# Stepwise substitution of a minibinder against a chemotaxis protein

The target was a methyl-accepting chemotaxis protein from *Heliobacterium chlorum*, possibly a single domain of it.

Target sequence: DDGKISITETNSSISTVIKETSNSQKDLELISNRVDELHQSASRIDNLVSSVKSISNKTNLLALNAAIEAARVGEFGRGFAVVADEIRTLANQSQLSVEQITKQLGYIRSEVENMNTSFHNMDKSFEQNSLAVNVV

Starting binder sequence: SRKKLRILKKFAKRQRRIIRKMGKKIDKVADRIEEKGILGALEEFQELLEELEEAVEEFSENNEEQEEELAEA

Backbone model:
């Protein structure tokens, strides 16, 4: 009768809270793993960016040396000097692009750290749900 | 108290909905990253993190609302 139905509804509601909390914890763990995987993929770009930065620095230096040598031979080197200057400009532009990518990766790393802290705090909320259900 | 349990159930379901939205956002970005170059992929990842932060704020507001309703019960 009414008392028995109320106990059944109470047990069903408790089960629902526990189930929803457990499913949320499982999904949060999957989400955290997916964020870490994306971050690892982005971090592999760090190696490529470092290589491009090194190549750009070497290209800039080689082009500078070529421009100096072209100037030393006077009018015989004038065409070579123009090409060397253009190569140097491209190397400088590449280095600026690499610096922008490096800065963006730094922002992403900081945001991932903040997000992982938020996930930890969300786990605390799920523990509070479990405790609250036991007290009710 | 049945009133407190009803409140806990309501907000647990809301928490679950927020978490599922976060999962859908991640899945969408994973698909886009496969189609983009390096700079595009980084921009999408940064946008994803910003959208996840909004969901975290919604989660926090939900918890505060739950606490207020439980205190009144």
């Amino acid at each position: 009768d009414d008392g028995k139905i109320s106990i059944t509804e109470t047990n069903s509601s408790i089960s629902t809270v526990i189930k929803e909390t457990s499913n949320s914890q499982k999904d949060l763990e999957l989400i955290s793993n997916r964020v870490d995987e994306l971050h690892q993929s982005a971090s592999r770009i760090d190696n490529l960016v470092s290589s491009v930065k090194s190549i750009s620095n070497k290209t800039n230096l080689l082009a500078l040396n070529a421009a100096i040598e072209a100037a030393r031979v006077g009018e015989f080197g004038r065409g070579f000097a123009v090409v060397a200057d253009e190569i140097r400009t491209l190397a400088n532009q590449s280095q600026l692009s690499v610096e922008q990518i490096t800065k963006q990766l730094g922002y992403i790393r900081s945001e991932v750290e903040n997000m992982n802290t938020s996930f930890h705090n969300m786990d605390k909320s799920f523990e509070q749900n479990s405790l609250a259900v036991n007290v009710v | 108290s049945r009133k407190k349990l009803r409140i806990l159930k309501k907000f647990a379901k809301r928490q679950r909905r927020i978490i599922r939205k976060m999962g859908k956002k991640i899945d969408k970005v994973a698909d886009r990253i496969e189609e983009k170059g390096i700079l595009g992929a980084l921009e999408e990842f940064q946008e994803l993190l910003e959208e996840l932060e909004e969901a975290v704020e919604e989660f926090s507001e939900n918890n505060e609302e739950q606490e207020e309703e439980l205190a009144e019960a």

Every structure here was computed, and every judgment of binding was drawn from those models rather than from measurement.

## Step 1: I38L

The substitution I38L gave a poorer predicted binder than the parent sequence, meaning the best design so far, which here was the starting one. Binder I38, in the second helix, had rested against target I45. With leucine, the complex could not be modelled reliably. The two side chains are equally large and similarly hydrophobic, so the position of the branch may have mattered.

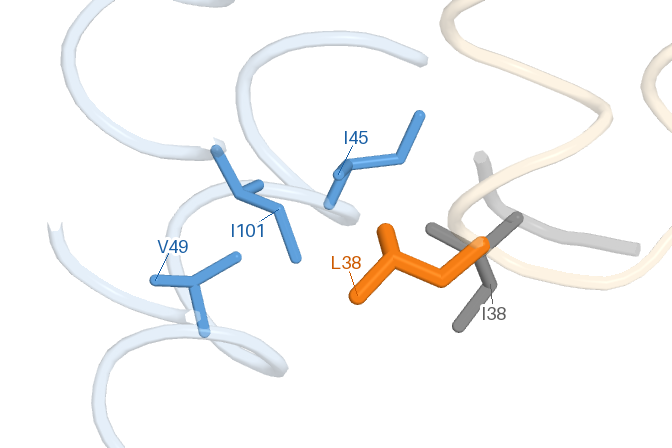
Binder I38L near target I45, V49 and I101, with the old side chain in gray, the new one in orange and target residues in blue. These views use one predicted model apiece and draw its polar contacts as dashes; a bond that most other predictions lack is treated as absent in the text.

## Step 2: R20K and L42V

Together, R20K and L42V were predicted to be harmless but brought no advantage, and neither was kept. Binder R20, in the first helix, had only grazed target D27, and lysine made no lasting contact. In the second helix, the shorter V42 still met target I45, Q104 and L105 but no longer reached I108. Binder R2 also traded a hydrogen bond to target S6 for a salt bridge with E9. Retaining the positive charge at 20 and the hydrophobic character at 42 apparently sufficed.

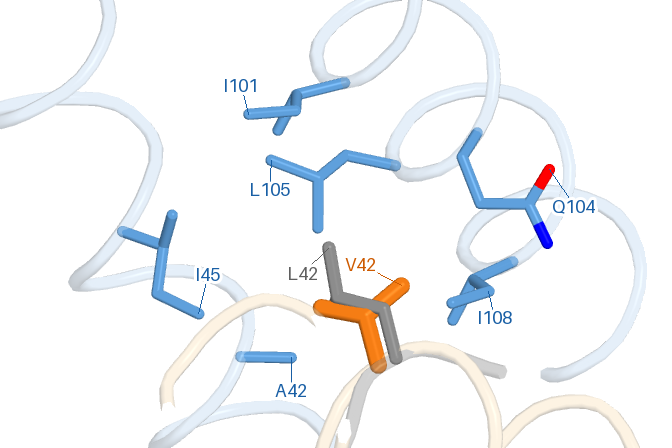
Binder L42V beside target A42, I45, I101, Q104, L105 and I108.

## Step 3: A30G, L39P and F59R

Combining A30G, L39P and F59R produced a much poorer predicted binder. Binder A30 had brushed target R34, L39 had leaned on target I101, and F59 had covered target M122, S125 and F126. The variant had no dependable placement. Any of the substitutions could have contributed, since glycine loosens helices, proline interrupts their hydrogen bonding, and arginine brings charge to a largely nonpolar patch.

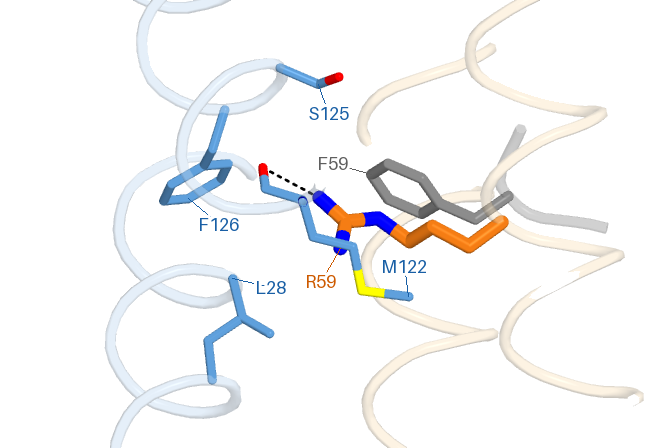
Binder F59R with target L28, M122, S125 and F126.

## Step 4: D27N, I38V and F59V

The set D27N, I38V and F59V was predicted to be harmful. Binder D27 had formed a salt bridge with target R34, which neutral asparagine cannot do. The valines shortened the binder side chains that had reached target I45 and the patch around target M122. Lost charge pairing and thinner packing were both plausible causes, but the model was too uncertain to show new contacts.

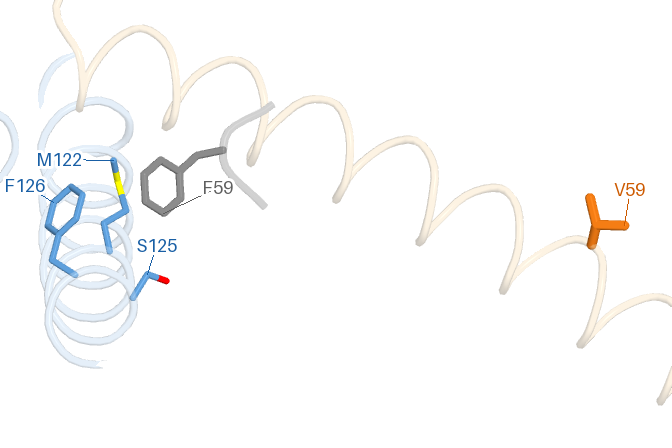
Binder F59V, with the variant laid onto the parent's pose, near target M122, S125 and F126.

## Step 5: K9Y, R16Y and I26D

A poorer predicted binder resulted from K9Y, R16Y and I26D, all in the first helix. Binder K9 had lain along target S13 and T16, while R16 had touched target N23 and S24 and paired with D27. Binder I26 had met target I31 and R34. The variant's position on the target was unresolved. Tyrosine could not preserve the salt bridge, and aspartate removed a hydrophobic surface, though neither could be singled out.

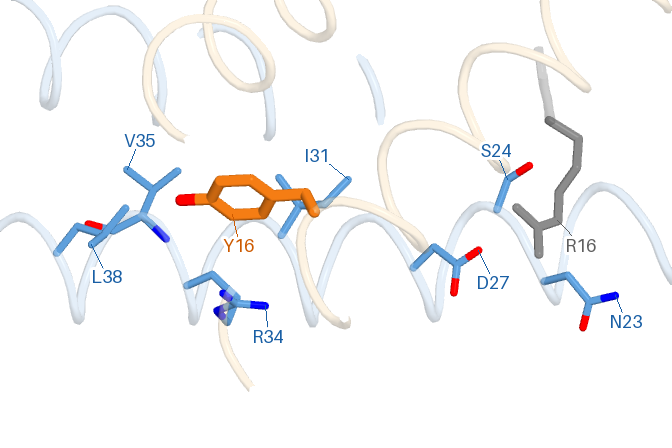
Binder R16Y, with the variant overlaid on the parent's pose, shown with target N23, S24, D27, I31, R34, V35 and L38.

## Step 6: K13R

On its own, K13R was predicted to be harmful. Binder K13 had lain against target E20, and with arginine no reliable arrangement emerged. Both side chains are positive and should suit a neighboring glutamate, so the contacts did not explain the result. The starting design remained the parent sequence.

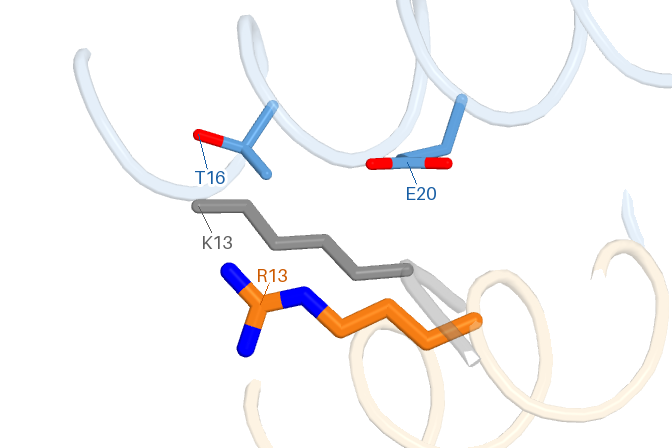
Binder K13R next to target T16 and E20.

## Step 7: R2N, K21R and I26V

With R2N, K21R and I26V, the design became a much better predicted binder, and it was adopted as the parent sequence. Binder N2 gave up the arginine's hydrogen bond to target S6 and only skimmed T10. Position 21 had no persistent target contact before or after. Binder V26 stayed against target R34 but lost I31, while binder F45 gained contact with target V35.

A smaller side chain at 26 may have let the helices settle differently. Still, these modest changes hardly accounted for so large a gain, and no single substitution could be credited.

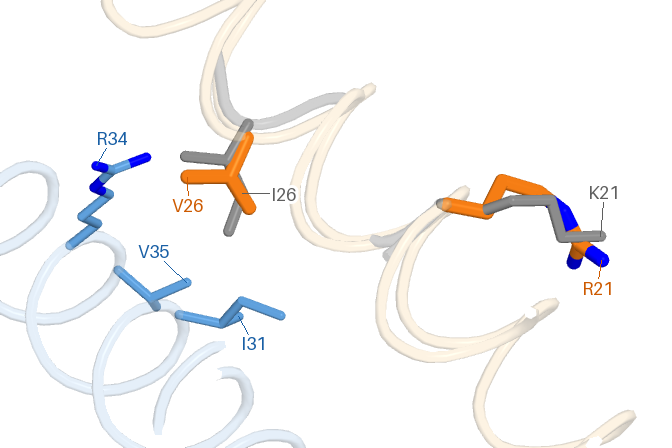
Binder I26V and K21R, shown with target I31, R34 and V35.

## Step 8: A12G, I19F and L42V

Introducing A12G, I19F and L42V was predicted to be very harmful, and the model no longer settled on a trustworthy complex. Binder A12 had sat against target V17, I19 against target S24, D27 and F126, and L42 among target A42, I45, Q104, L105 and I108. Because L42V had been tolerated in step 2, albeit in another background, suspicion fell more on helix loosening by glycine or crowding by phenylalanine.

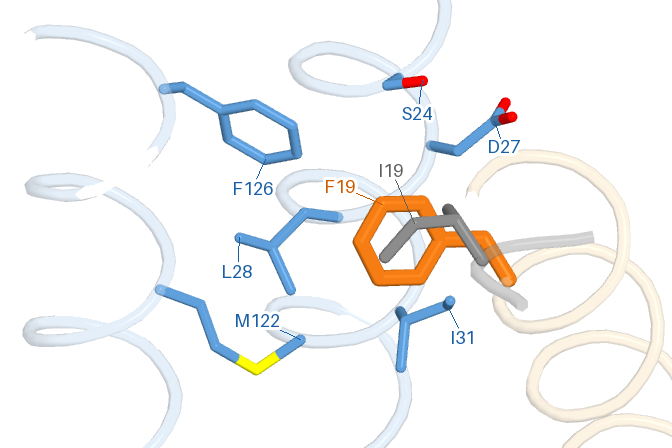
Binder I19F among target S24, D27, L28, I31, M122 and F126.

## Step 9: L8I, I19Q and F45L

The variant carrying L8I, I19Q and F45L was a far poorer predicted binder, with no credible placement. Binder L8 had contacted target A132 and V133, and F45 had spanned target V35, L38, H39, I108 and V112. The substitutions reshaped the first of these side chains, shrank the second, and put a polar amide at binder position 19, beside target F126. Disrupted hydrophobic packing was a likely cause, although its location was unclear.

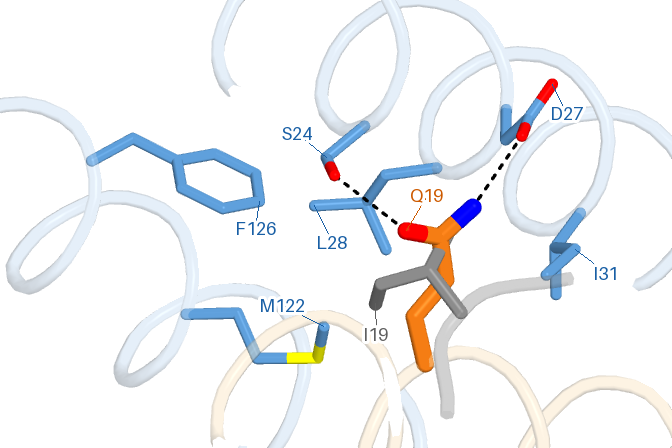
Binder I19Q with target S24, D27, L28, I31, M122 and F126.

## Step 10: F59L

The single substitution F59L was predicted to be helpful and was carried into the parent sequence. Binder L59 kept the contact with target M122 but lost S125 and F126. Elsewhere, binder L8 gained target V17, and binder I38 gained target S41 and A42. Losses included the hydrogen bond from binder Q15 to target N129 and the contacts of binder M22 with target M122 and binder L42 with target A42.

Leucine may have allowed a better overall fit while keeping the site hydrophobic. An aromatic ring was evidently not essential here.

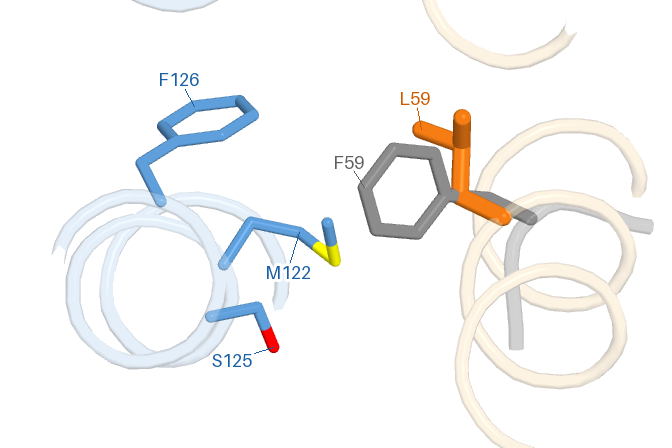
Binder F59L beside target M122, S125 and F126.

## Step 11: F45Y

F45Y added just one hydroxyl group and gave a much poorer predicted binder. Like phenylalanine, binder Y45 contacted target L38, H39 and I108. It also reached target A42 and hydrogen-bonded to the backbone at V35 and H39. However, binder I33 lost target L38, and binder I38 lost target S41 and A42. Accommodating the hydroxyl probably disturbed nearby packing, and burying a polar group can cost more than its hydrogen bonds return.

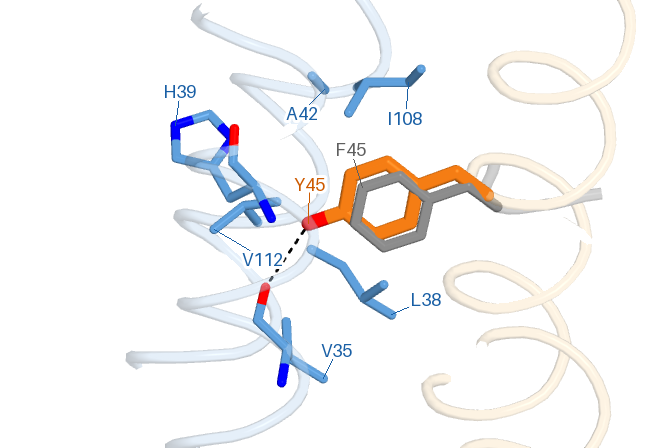
Binder F45Y surrounded by target V35, L38, H39, A42, I108 and V112.

## Step 12: K13L, Q15M and I19T

Taken together, K13L, Q15M and I19T were predicted to be strongly harmful. Binder K13 had lightly touched target T16 and E20, Q15 had rested on target F126, and I19 had met target S24, D27 and F126. New contacts could not be assigned with confidence. Removing a positive charge near target E20 or making binder position 19 more polar might have been responsible, but methionine could not be cleared either.

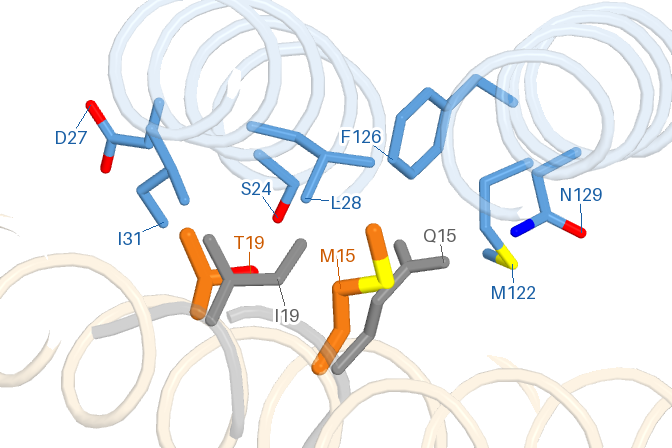
Binder I19T and Q15M, with the variant superposed on the parent's pose, near target S24, D27, L28, I31, M122, F126 and N129.

## Step 13: A12Y

A12Y made the design a far poorer predicted binder. Binder A12 had sat in faint contact with target V17, E20 and T21. With tyrosine the binder shifted, and Y12 merely grazed target I87, in a different region. Binder L5, L8 and K9 lost target V136, A132 and T16, respectively. The alanine's sparse contacts had probably reflected a tight space with no room for a ring.

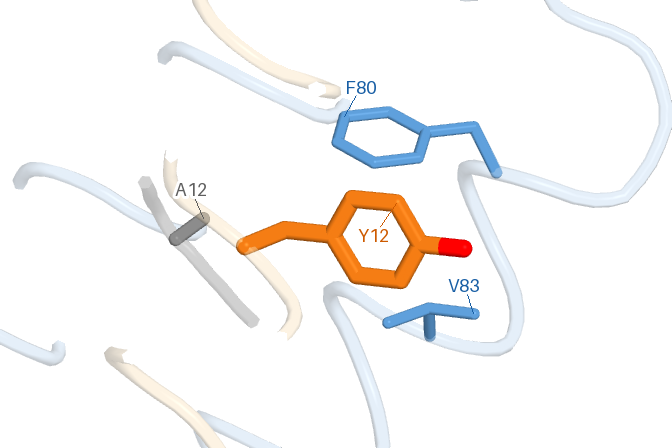
Binder A12Y, with the old binder laid onto the new pose, shown with target F80 and V83.

## Step 14: L48I

L48I was predicted to be very harmful. Binder L48, in the second helix, had only a marginal contact with target L38, and isoleucine kept none. Binder R16 also lost its packing against target E20, and binder I38 lost target S41. These changes did not readily explain the size of the effect. Isoleucine branches close to the backbone and may have upset the packing between the binder's own helices.

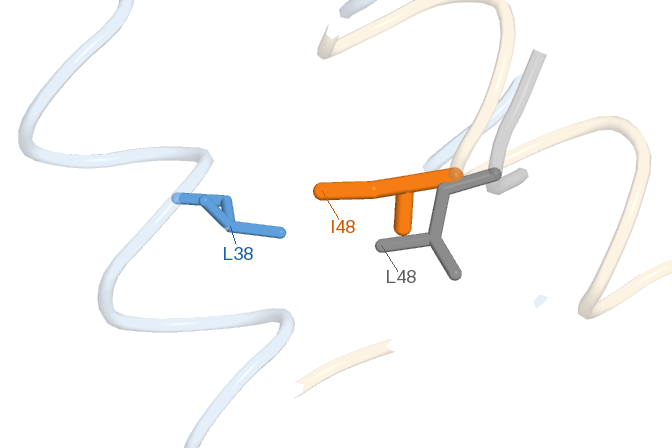
Binder L48I near target L38.

## Step 15: I38K and L42D

Pairing I38K with L42D yielded a much poorer predicted binder whose position could not be established. In the parent sequence, binder I38 had lain against target S41 and A42, and binder L42 against target Q104 and L105. Both substitutions put charges where hydrocarbon side chains had met an uncharged surface. The cost of stripping water from those charges was a reasonable explanation.

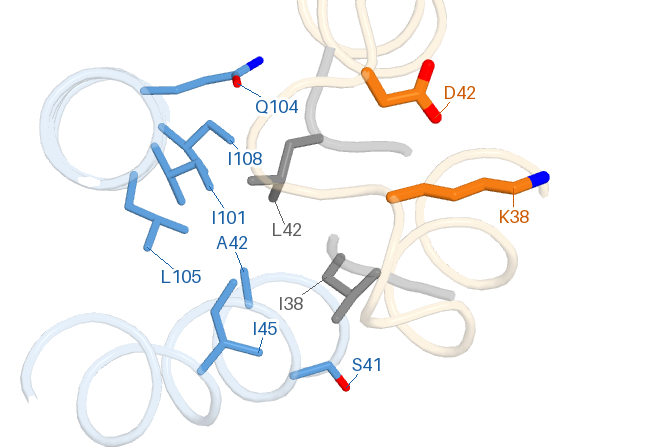
Binder L42D and I38K, with the variant laid onto the parent's pose, beside target S41, A42, I45, I101, Q104, L105 and I108.

## Step 16: I19V and L59F

I19V and L59F together were predicted to be helpful, and the variant became the parent sequence. Binder V19 kept target D27 and F126 but released S24. The restored F59 again covered target M122, S125 and F126. Binder Q15 recovered its hydrogen bond to target N129, and binder M22 its contact with target M122. Binder L8, L49 and V56 lost target V17, M115 and F119, respectively.

This design differed from that of step 7 only by I19V, so valine was favored over isoleucine when F59 was present. Binder positions 19 and 59 both bordered target F126, and trimming either may have eased the fit.

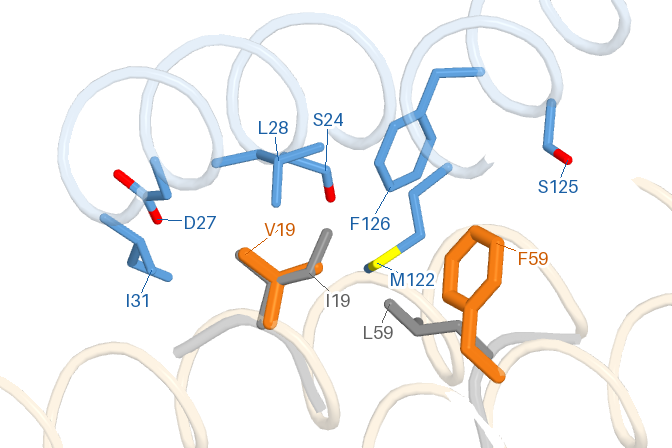
Binder I19V and L59F with target S24, D27, L28, I31, M122, S125 and F126.

## Step 17: R20K, K24R and D31E

The substitutions R20K, K24R and D31E were predicted to be neutral, and the parent sequence was retained. Binder position 20 still just brushed target D27, while positions 24 and 31 had no stable target contact in either form. Binder V19 picked up target S24. Each substitution preserved charge at or beyond the edge of the interface, which probably explained the tolerance.

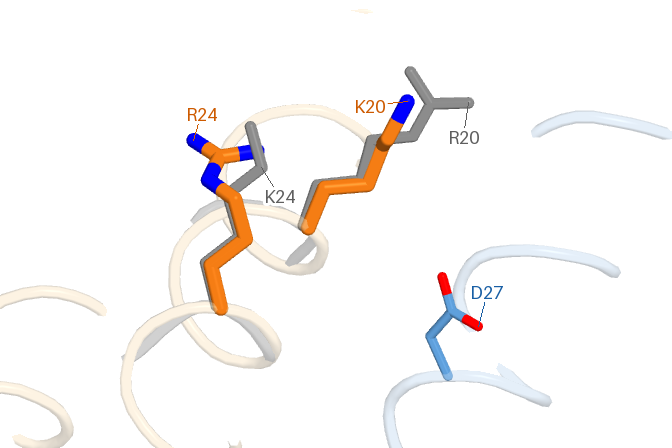
Binder R20K and K24R, shown with target D27.

## The final design and the target's preferences

The best design came from step 16 and differed from the start by R2N, I19V, K21R and I26V. It was a much better predicted binder than the starting design, with a confidently modelled interface.

Final binder sequence: SNKKLRILKKFAKRQRRIVRRMGKKVDKVADRIEEKGILGALEEFQELLEELEEAVEEFSENNEEQEEELAEA

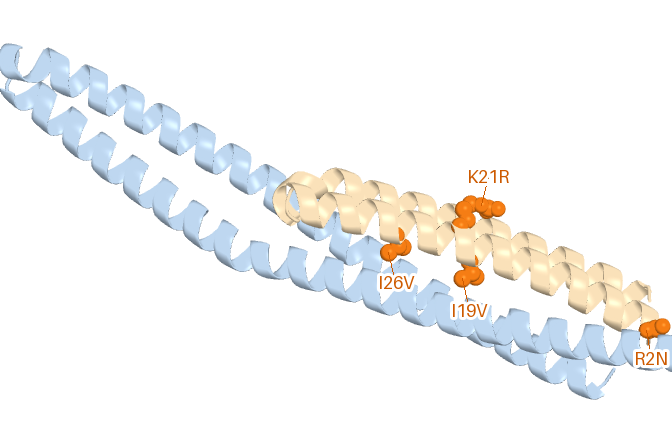
The whole final complex, with the target in pale blue, the binder in pale orange and the side chains that differ from the start as orange spheres.

The predictions favored a long, closely fitted hydrophobic stripe along the target's helices. In the binder's first helix, L5, L8 and M22 supplied larger nonpolar side chains, while the best design had small ones at A12, V19 and V26. In the second, it kept isoleucine at 38, a hydrophobic residue at 42, and phenylalanine at 45 against target L38, H39 and I108. Binder L49 continued the stripe, supported by leucine at 48. Near target M122, position 59 accepted leucine or phenylalanine, the latter doing best alongside V19.

Polar partners flanked this stripe, although most were not tested singly. Binder R16 paired with target E20 and D27, binder D27 paired with target R34, and binder Q15, N63 and Q66 hydrogen-bonded to target N129 or S125. Lysine was preferred to arginine at binder position 13.

The predictions disfavored a bulky ring at binder position 12, a hydroxyl on the ring at 45, and swaps between leucine and isoleucine at 38 or 48. On the weaker evidence of combined substitutions, they also disfavored glycine or proline within the helices and polar or charged side chains at 19, 26, 38, 42 and 59.